# Reshaping a nanobody against methylglyoxal synthase

The surface this nanobody covers on methylglyoxal synthase from Leptospira interrogans is built from neighbouring strands, with loops and parts of helices around them. It offers backbone groups for hydrogen bonding, tyrosine rings for packing and a scattering of charged side chains.

The target sequence is: MKEVSVPAIKRIVLIAHDNRKEDLVNWVKTHREILSKHQLYGTGTTGKLISEETELPVYRFLSGPLGGDQQIGAKIAEGDLDIVIFFWDPLTAQPHDPDVKALLRIAVLYNVPMACNRSTADYMISSPQFTKTYKKILLSYNTKVKKD

The starting nanobody, 123 residues long, is: QVQLVESGGGLVQPGGSLRLSCAASGFTFEDYSMTWVRQAPGKGPEWIATISSKGFTYYDDSTKGRFTISRDNAKNTLYLQMTSLKPEDTALYYCAKLPRGAYANDFESADYRGPGTQVTVSS

Co-folded model of the target and the binder:
Amino acid sequence: MKEVSVPAIKRIVLIAHDNRKEDLVNWVKTHREILSKHQLYGTGTTGKLISEETELPVYRFLSGPLGGDQQIGAKIAEGDLDIVIFFWDPLTAQPHDPDVKALLRIAVLYNVPMACNRSTADYMISSPQFTKTYKKILLSYNTKVKKD
Amino acid sequence: QVQLVESGGGLVQPGGSLRLSCAASGFTFEDYSMTWVRQAPGKGPEWIATISSKGFTYYDDSTKGRFTISRDNAKNTLYLQMTSLKPEDTALYYCAKLPRGAYANDFESADYRGPGTQVTVSS
Repeated sequence: MKEVSVPAIKRIVLIAHDNRKEDLVNWVKTHREILSKHQLYGTGTTGKLISEETELPVYRFLSGPLGGDQQIGAKIAEGDLDIVIFFWDPLTAQPHDPDVKALLRIAVLYNVPMACNRSTADYMISSPQFTKTYKKILLSYNTKVKKD
Repeated sequence: QVQLVESGGGLVQPGGSLRLSCAASGFTFEDYSMTWVRQAPGKGPEWIATISSKGFTYYDDSTKGRFTISRDNAKNTLYLQMTSLKPEDTALYYCAKLPRGAYANDFESADYRGPGTQVTVSS
């Protein structure tokens, strides 16, 4: 097992499916004071909408259909993202939904906290760990990761 | 009136270093995100890096690790420290001011840009 230090200023990616974008933007507005102290990232339309609605600078990955989820997965694997907020839509199938599973898998693999709904995001942002240096544990995957 | 003036370009050998500066005037520099963009002949503009008003930095992957953006709000000056320069880094480098509400890598929404400074990397 390996300890990795997560800095006090977090790199936070904000992702939402189309029907969840308004909820995510409202959540960001509610917590603007805290979120303004962190580095923010987002996919395509979500990143643009958050920047416009809150005036917080958000780095914009490509949209999901254009590979934004792949860009995010790569950043997680490289240790360049600390927190994932991904409001996904469980009721509407979309062509890009398969990337949801890939993102969940990579976040679990690299022990990146992930909130998939507002309640979890509320608990997460209320934690002292959200604004403090935090040590997370990585498993040594060189030896024993099993596939199905 | 908003004015951005770049300097520090020139001819450098591969592997060399340059530090670009962008002197800003005519607006409250510390309140805005600032960005560097480059454009090589015959190519479209390429975003390099942005630094927010709070000092958070964002980089394009192609130059990450080699280029460092910084700002000095007391001097109204934006910087780009470039190291390990390659011939493909040859371009006109210009700084730009992002409006409020622009996302960090939204160089196309810049409301003001400078004339640029030429960087040429050649053996």

Residues are numbered sequentially along each chain, not by an antibody scheme. Most starting contacts come from the binder's CDR2 and CDR3 loops. Every structure and every shift in binding here is computed, not measured. Each round alters the template, meaning the best design so far, and is judged against it. The template stays the same unless a variant improves on it.

## Phe56Asn

The binder's Phe56, in CDR2, rests against target Ile9, Lys37, His38 and Gln39. Does Phe56Asn send predicted binding up, down or nowhere?

Down. The variant cannot be placed reliably on the target. A small polar amide probably cannot replace the broad packing surface of the ring.

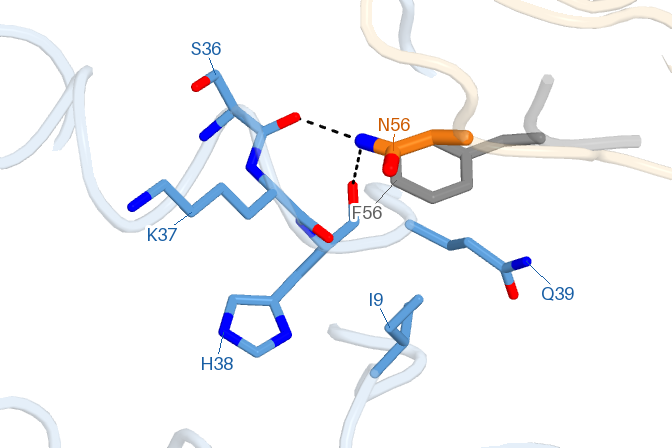
Phe56Asn beside target Ile9, Lys37, His38 and Gln39, with the old side chain gray, the new one orange and target residues blue. In every panel, a dashed line is a polar contact in that particular model; some don't hold up in repeat predictions, and the text doesn't count them.

## Gly101His + Ala104Met + Asn105Gln

In CDR3, Gly101 and Ala104 form backbone hydrogen bonds with target Glu52 and Val58, respectively. Ala104 and Asn105 touch target Tyr59, and Asn105 also lies against target Arg60 and bonds to its backbone. Does this variant show enhanced predicted affinity over the template?

Yes, enhanced, and it becomes the template. Met104 keeps the backbone bond and adds packing against target Pro57 and Val58, while Gln105 preserves the asparagine's contacts. His101 only grazes the target, losing the Glu52 bond, and binder Tyr103 leaves target Lys48. Methionine's larger nonpolar surface may help, but no single change can be credited.

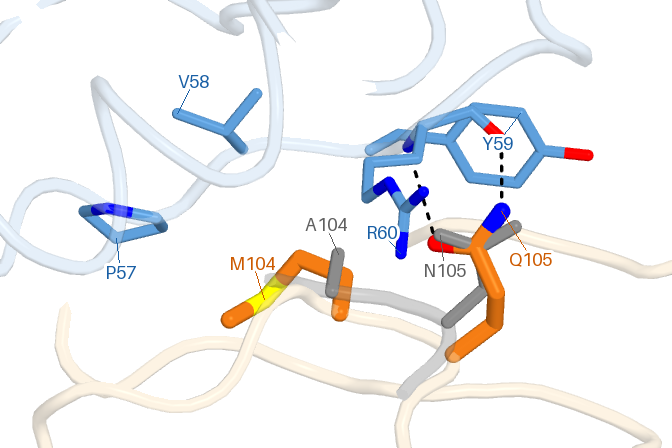
Ala104Met and Asn105Gln beside target Pro57, Val58, Tyr59 and Arg60.

## His101Gly + Tyr103Arg + Gln105Glu

His101 skims target Ser51, Glu52 and Glu55. Tyr103 and Gln105 both touch and hydrogen-bond to target Arg60, with Gln105 also meeting target Tyr59. Is the modelled effect on affinity enhancing, neutral or detrimental?

Strongly detrimental, with no dependable binding arrangement. An arginine at 103 could repel target Arg60, though the other changes may contribute.

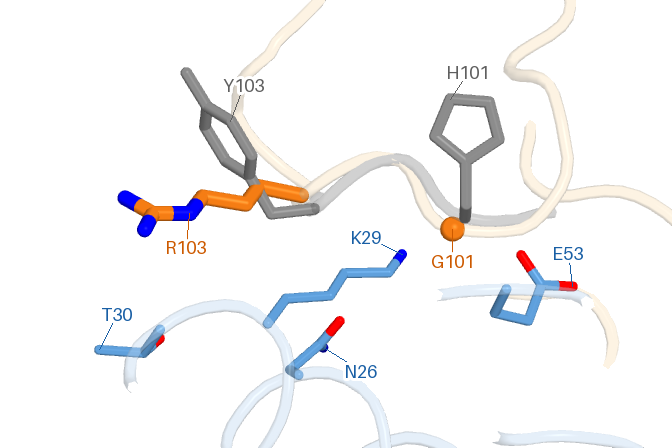
Tyr103Arg and His101Gly, with the template overlaid on the variant, near target Asn26, Lys29, Thr30 and Glu53.

## Arg100Lys + Met104Ala + Gln105Asn

Arg100 in CDR3 leans on target Glu55, while Met104 and Gln105 cover the target from Pro57 to Arg60. Is predicted binding up, down or flat with these changes?

Flat, so none is kept. Lys100 still meets Glu55, and the shorter residues at 104 and 105 retain their hydrogen bonds but pack less widely. Elsewhere, binder Lys54 and Tyr103 settle against target Ser36 and Lys48, and binder Lys64 gains a salt bridge to target Glu78. Gains and losses may cancel.

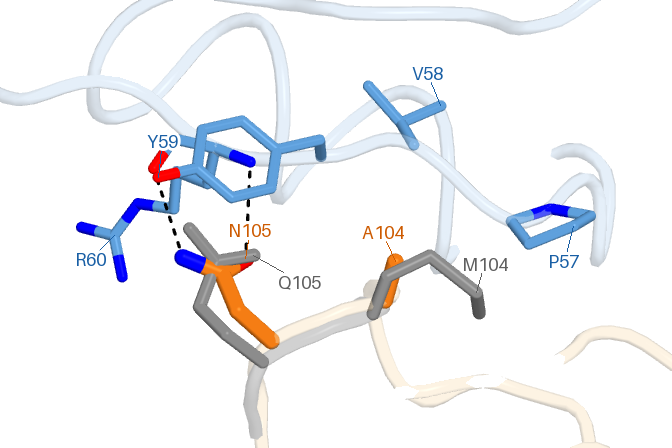
Met104Ala and Gln105Asn alongside target Pro57, Val58, Tyr59 and Arg60.

## Tyr58Gly

Tyr58 in CDR2 sits against target Tyr41 and Tyr59. Is Tyr58Gly expected to enhance affinity over the template?

No, expected affinity is greatly diminished, and no trustworthy complex emerges. Glycine removes the side chain and loosens the backbone, so the likely cost is the packing among these aromatic rings.

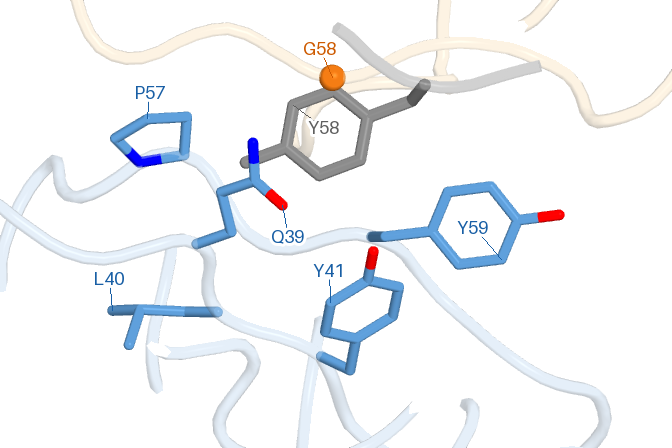
Tyr58Gly with target Gln39, Tyr41 and Tyr59.

## Tyr59Val + Arg100Asn + Gln105Ile

The binder's own Tyr59 just brushes the target's Tyr59. Arg100 contacts target Glu55, and Gln105 contacts target Tyr59 and Arg60. Do these changes class as enhancing, neutral or detrimental for computed affinity?

Detrimental, by a wide margin, and the binder's position becomes uncertain. Isoleucine's side chain cannot hydrogen-bond and asparagine lacks arginine's charge; either could matter, as could the lost ring.

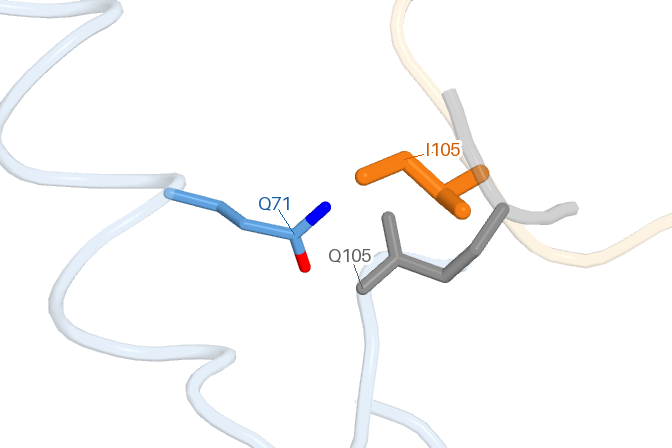
Gln105Ile near target Gln71, with the template overlaid on the variant.

## Lys54Arg

Lys54 in CDR2 makes only glancing contact with target Ser36. Up, down or flat: where does Lys54Arg leave predicted binding?

Flat, and lysine stays. Arg54 lies against Ser36 and hydrogen-bonds to its backbone. That bond may do little more than replace one with water.

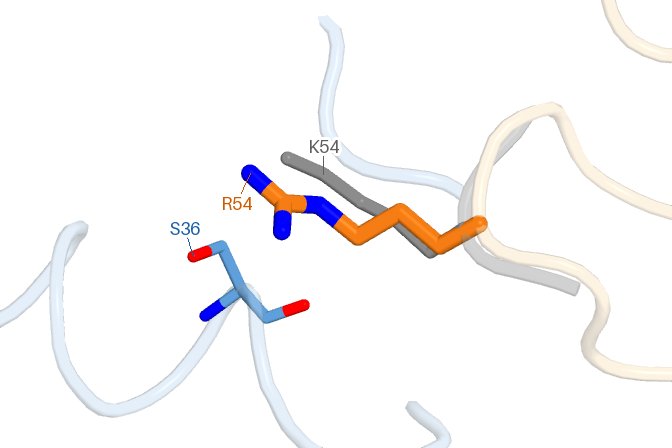
Lys54Arg next to target Ser36.

## Met104Tyr

Met104 lies along target Pro57, Val58 and Tyr59, its backbone paired with that of Val58. Does Met104Tyr show enhanced modelled affinity?

No, sharply diminished. The model finds no convincing fit. A bulky, rigid ring may disturb the close backbone pairing that both alanine and flexible methionine allow.

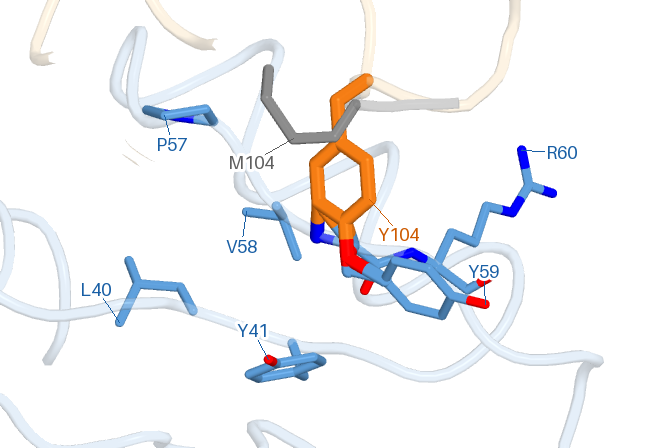
Met104Tyr among target Tyr41, Pro57, Val58 and Tyr59.

## Lys54Arg + Arg100Lys + Tyr103Glu

Lys54 grazes target Ser36, Arg100 touches target Glu55, and Tyr103 both packs and hydrogen-bonds with target Arg60. Is the predicted effect on affinity enhancing, neutral or detrimental?

Heavily detrimental, leaving the new contacts undefined. Tyr103Glu is the main suspect, since Lys54Arg is neutral alone and Lys100 appears in an earlier neutral combination.

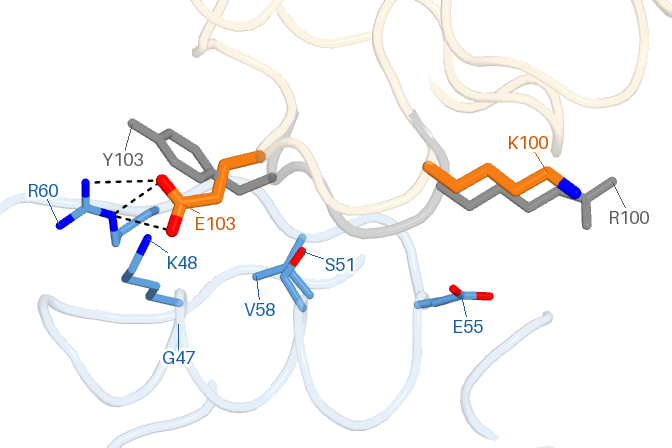
Tyr103Glu and Arg100Lys with target Lys48, Ser51, Glu55 and Arg60.

## Phe56Tyr + His101Tyr + Gln105Trp

Phe56 covers target Ile9 and Lys37 through Gln39, His101 lightly touches target Ser51, Glu52 and Glu55, and Gln105 meets target Tyr59 and Arg60. Does computed binding go up, go down or stay flat?

Far down, with no reliable placement. All three side chains grow, so crowding is plausible, but it cannot be pinned on one position.

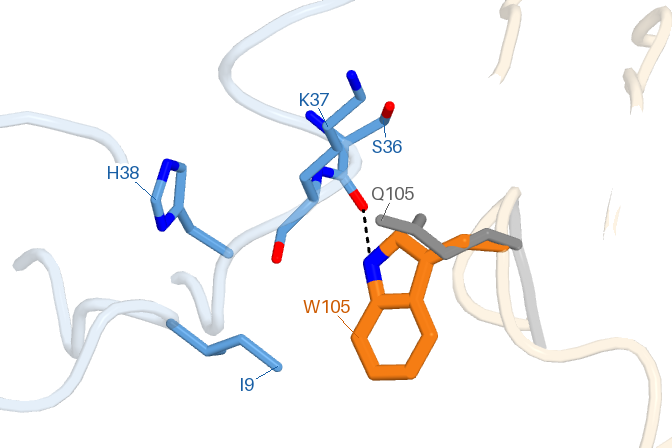
Gln105Trp, with the template overlaid on the variant, near target Ile9, Ser36, Lys37 and His38.

## Gln105Asp

Gln105 rests on target Tyr59 and Arg60 and hydrogen-bonds to the Arg60 backbone. Does Gln105Asp enhance predicted affinity over the template?

No, it is much diminished, and the complex is too uncertain to interpret. Asparagine, nearly the same size as aspartate, makes this bond, so length is an unlikely cause. More probably the site needs a hydrogen-bond donor, which both amides supply and a carboxylate does not.

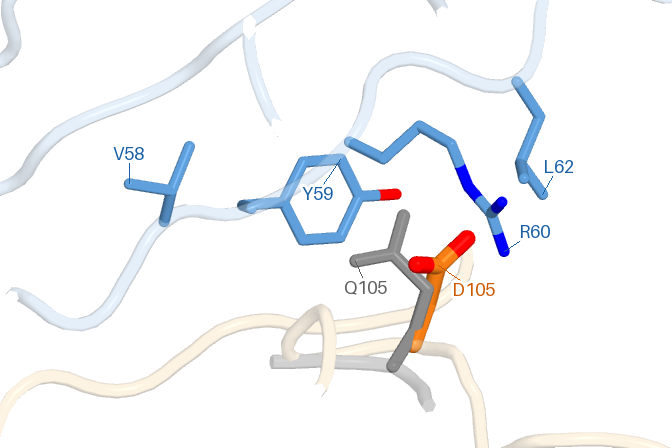
Gln105Asp beside target Val58, Tyr59, Arg60 and Leu62.

## Tyr103Asp

Tyr103 presses against target Arg60 and shares a hydrogen bond with it. Enhancing, neutral or detrimental: what does Tyr103Asp do to modelled affinity?

It is severely detrimental, and no clear binding mode remains. An acid might seem a natural partner for arginine, but it apparently cannot replace the ring's reach and flat surface. This fits the losses in the variants carrying glutamate or arginine here.

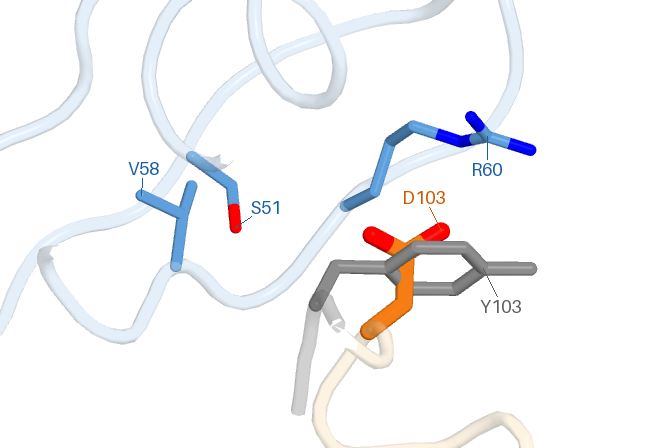
Tyr103Asp with target Ser51, Val58 and Arg60.

## Arg100Lys

Arg100 lies against Glu55 in a target loop. With Arg100Lys alone, is predicted binding up, down or flat?

Up, and Lys100 joins the template. It touches the same Glu55 and keeps the positive charge, so that contact does not explain the gain. The earlier flat result with Met104Ala + Gln105Asn now suggests that those two reversions together offset the lysine's benefit.

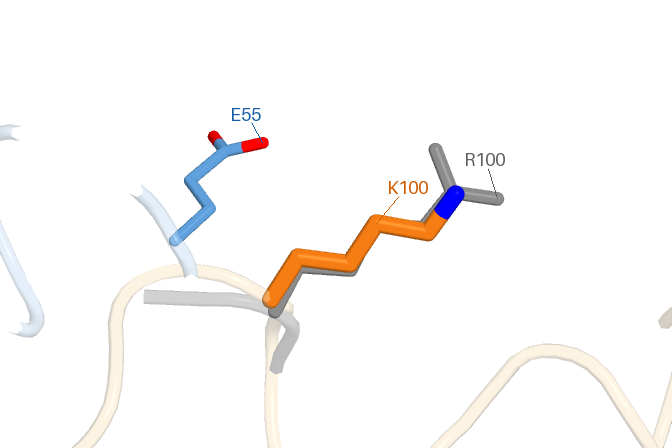
Arg100Lys next to target Glu55.

## Lys54Thr + Tyr58Leu + Ala102Gln

Lys54 and Ala102 scarcely reach target Ser36 and Ser51, respectively, while Tyr58 now nestles against target Gln39, Tyr41 and Tyr59. Does this variant show enhanced computed affinity?

No, greatly diminished, without a credible docked position. Losing the ring at 58 is a likely cause, given the glycine result, although leucine is not tested alone.

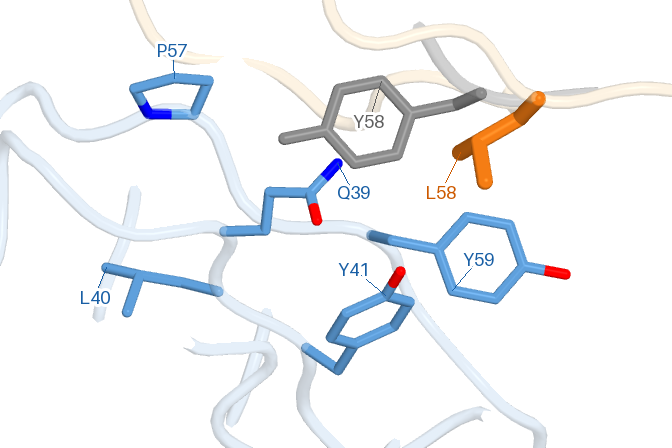
Tyr58Leu facing target Gln39, Tyr41 and Tyr59.

## Thr57Ser

Thr57 in CDR2 hydrogen-bonds through its backbone to target Gln39. Is Thr57Ser enhancing, neutral or detrimental for predicted affinity?

Neutral, so threonine remains. Ser57 keeps the bond, which presumably has no need of threonine's methyl group. Binder Asp61 gains a salt bridge to target Lys75, while binder Tyr58 loses its packing with target Gln39 and binder His101 loses a backbone bond to target Ser51.

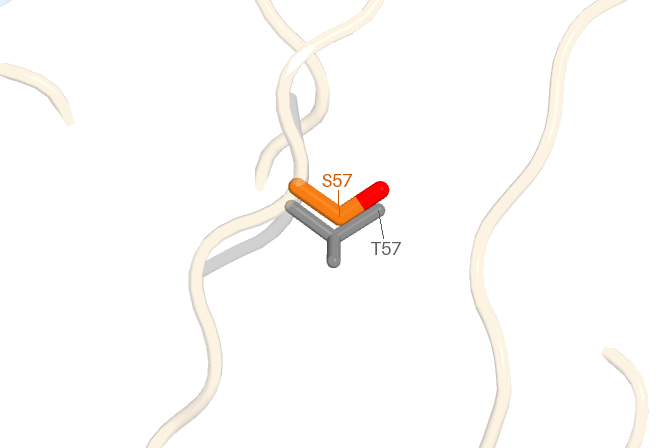
Thr57Ser, with no target residue near enough to be drawn.

## Tyr58Trp

Tyr58 contacts Gln39, Tyr41 and Tyr59 on the target's strands. Does Tyr58Trp move modelled binding up or down, or leave it flat?

Up, and Trp58 is carried forward. It meets the same residues, though binder His101 gives up its backbone bond to target Ser51. The larger indole probably covers this aromatic patch more fully, consistent with the poor showing of the glycine and leucine variants.

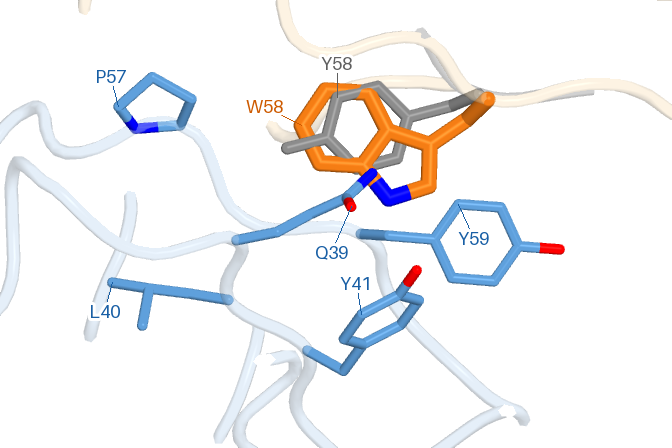
Tyr58Trp facing target Gln39, Tyr41 and Tyr59.

## Phe56Asn + Trp58Leu + Lys100His

Phe56 lies over target Ile9 and Lys37 through Gln39, Trp58 over target Gln39, Tyr41 and Tyr59, and Lys100 against target Glu55. Is predicted affinity enhanced over the template?

No, it is steeply diminished, and where the binder sits is unclear. Phe56Asn is already unfavorable alone, and removing a second ring and most of the charge at 100 plausibly adds to the cost.

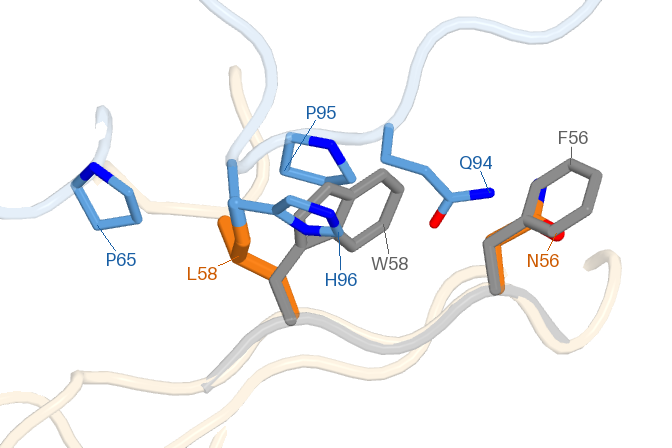
Trp58Leu and Phe56Asn, with the template overlaid on the variant, near target Pro65, Gln94, Pro95 and His96.

## Lys54Arg

In the current template, Lys54 rests against target Ser36. In this setting, is the computed effect of Lys54Arg on affinity enhancing, neutral or detrimental?

Neutral, and it is not kept. Arg54 trades packing for a hydrogen bond to the Ser36 backbone, and binder Met104 regains contact with target Tyr59. The two basic residues again seem interchangeable here.

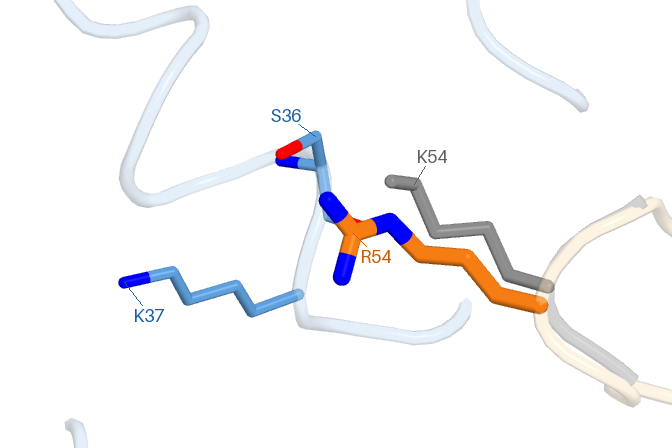
Lys54Arg beside target Ser36 and Lys37.

## Lys100Phe

Lys100 sits against target Glu55. Up, down or flat: how does Lys100Phe affect predicted binding?

Down, by a large amount. Phe100 still touches Glu55, and binder His101 and Met104 even regain contacts with target Ser51 and Tyr59, so the contacts alone do not account for the drop. A nonpolar ring probably suits the acidic neighbour less well than a positive charge does.

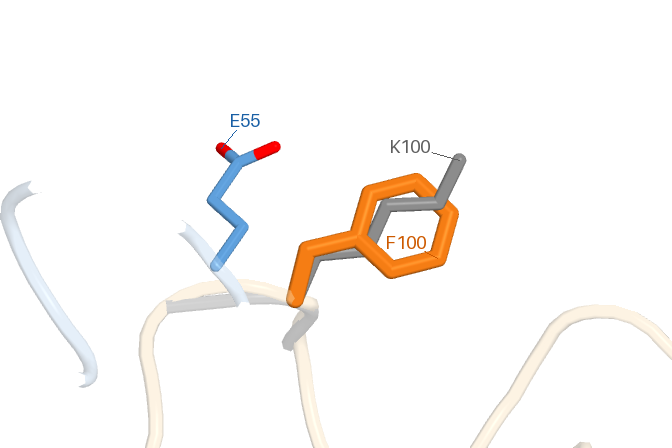
Lys100Phe next to target Glu55.

## Tyr58Trp + Arg100Lys + Gly101His + Ala104Met + Asn105Gln

Which design comes out best? The one carrying these five changes, which is predicted to bind far better than the starting nanobody and has a confidently modelled interface.

Its sequence is: QVQLVESGGGLVQPGGSLRLSCAASGFTFEDYSMTWVRQAPGKGPEWIATISSKGFTWYDDSTKGRFTISRDNAKNTLYLQMTSLKPEDTALYYCAKLPKHAYMQDFESADYRGPGTQVTVSS

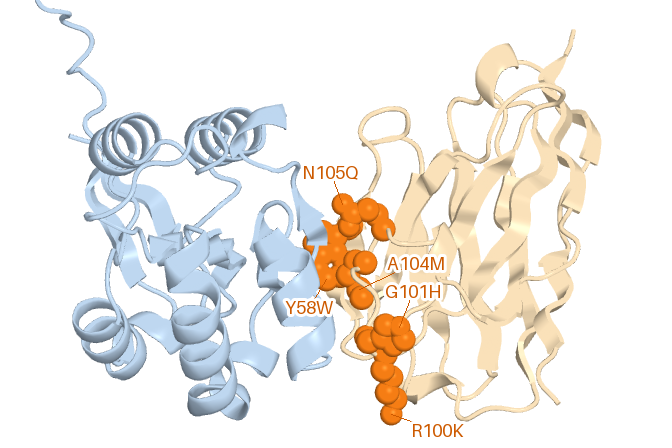
The whole final complex, with the target pale blue, the binder pale orange and the side chains that differ from the start as orange spheres.

## What does this target want from a binder?

In CDR2, the predictions favor aromatic packing: phenylalanine at 56 over target Ile9 and Lys37 through Gln39, and a large ring at 58, preferably tryptophan, against target Tyr41 and Tyr59. Position 54 accepts lysine or arginine, and position 57, which bonds through its backbone, accepts threonine or serine.

In CDR3, they favor a positive residue at 100 beside target Glu55, lysine ahead of arginine, and tyrosine at 103 against target Arg60. Position 104 suits methionine or alanine, which allow backbone pairing with target Val58, and 105 suits an amide that can bond to the Arg60 backbone. His101, Met104 and Gln105 help as a set, with their separate shares unresolved.

The predictions argue against removing the rings at 56, 58 or 103, and against placing phenylalanine at 100 or tyrosine at 104. They also disfavor acids at 103 and 105, however inviting the target's nearby arginine looks.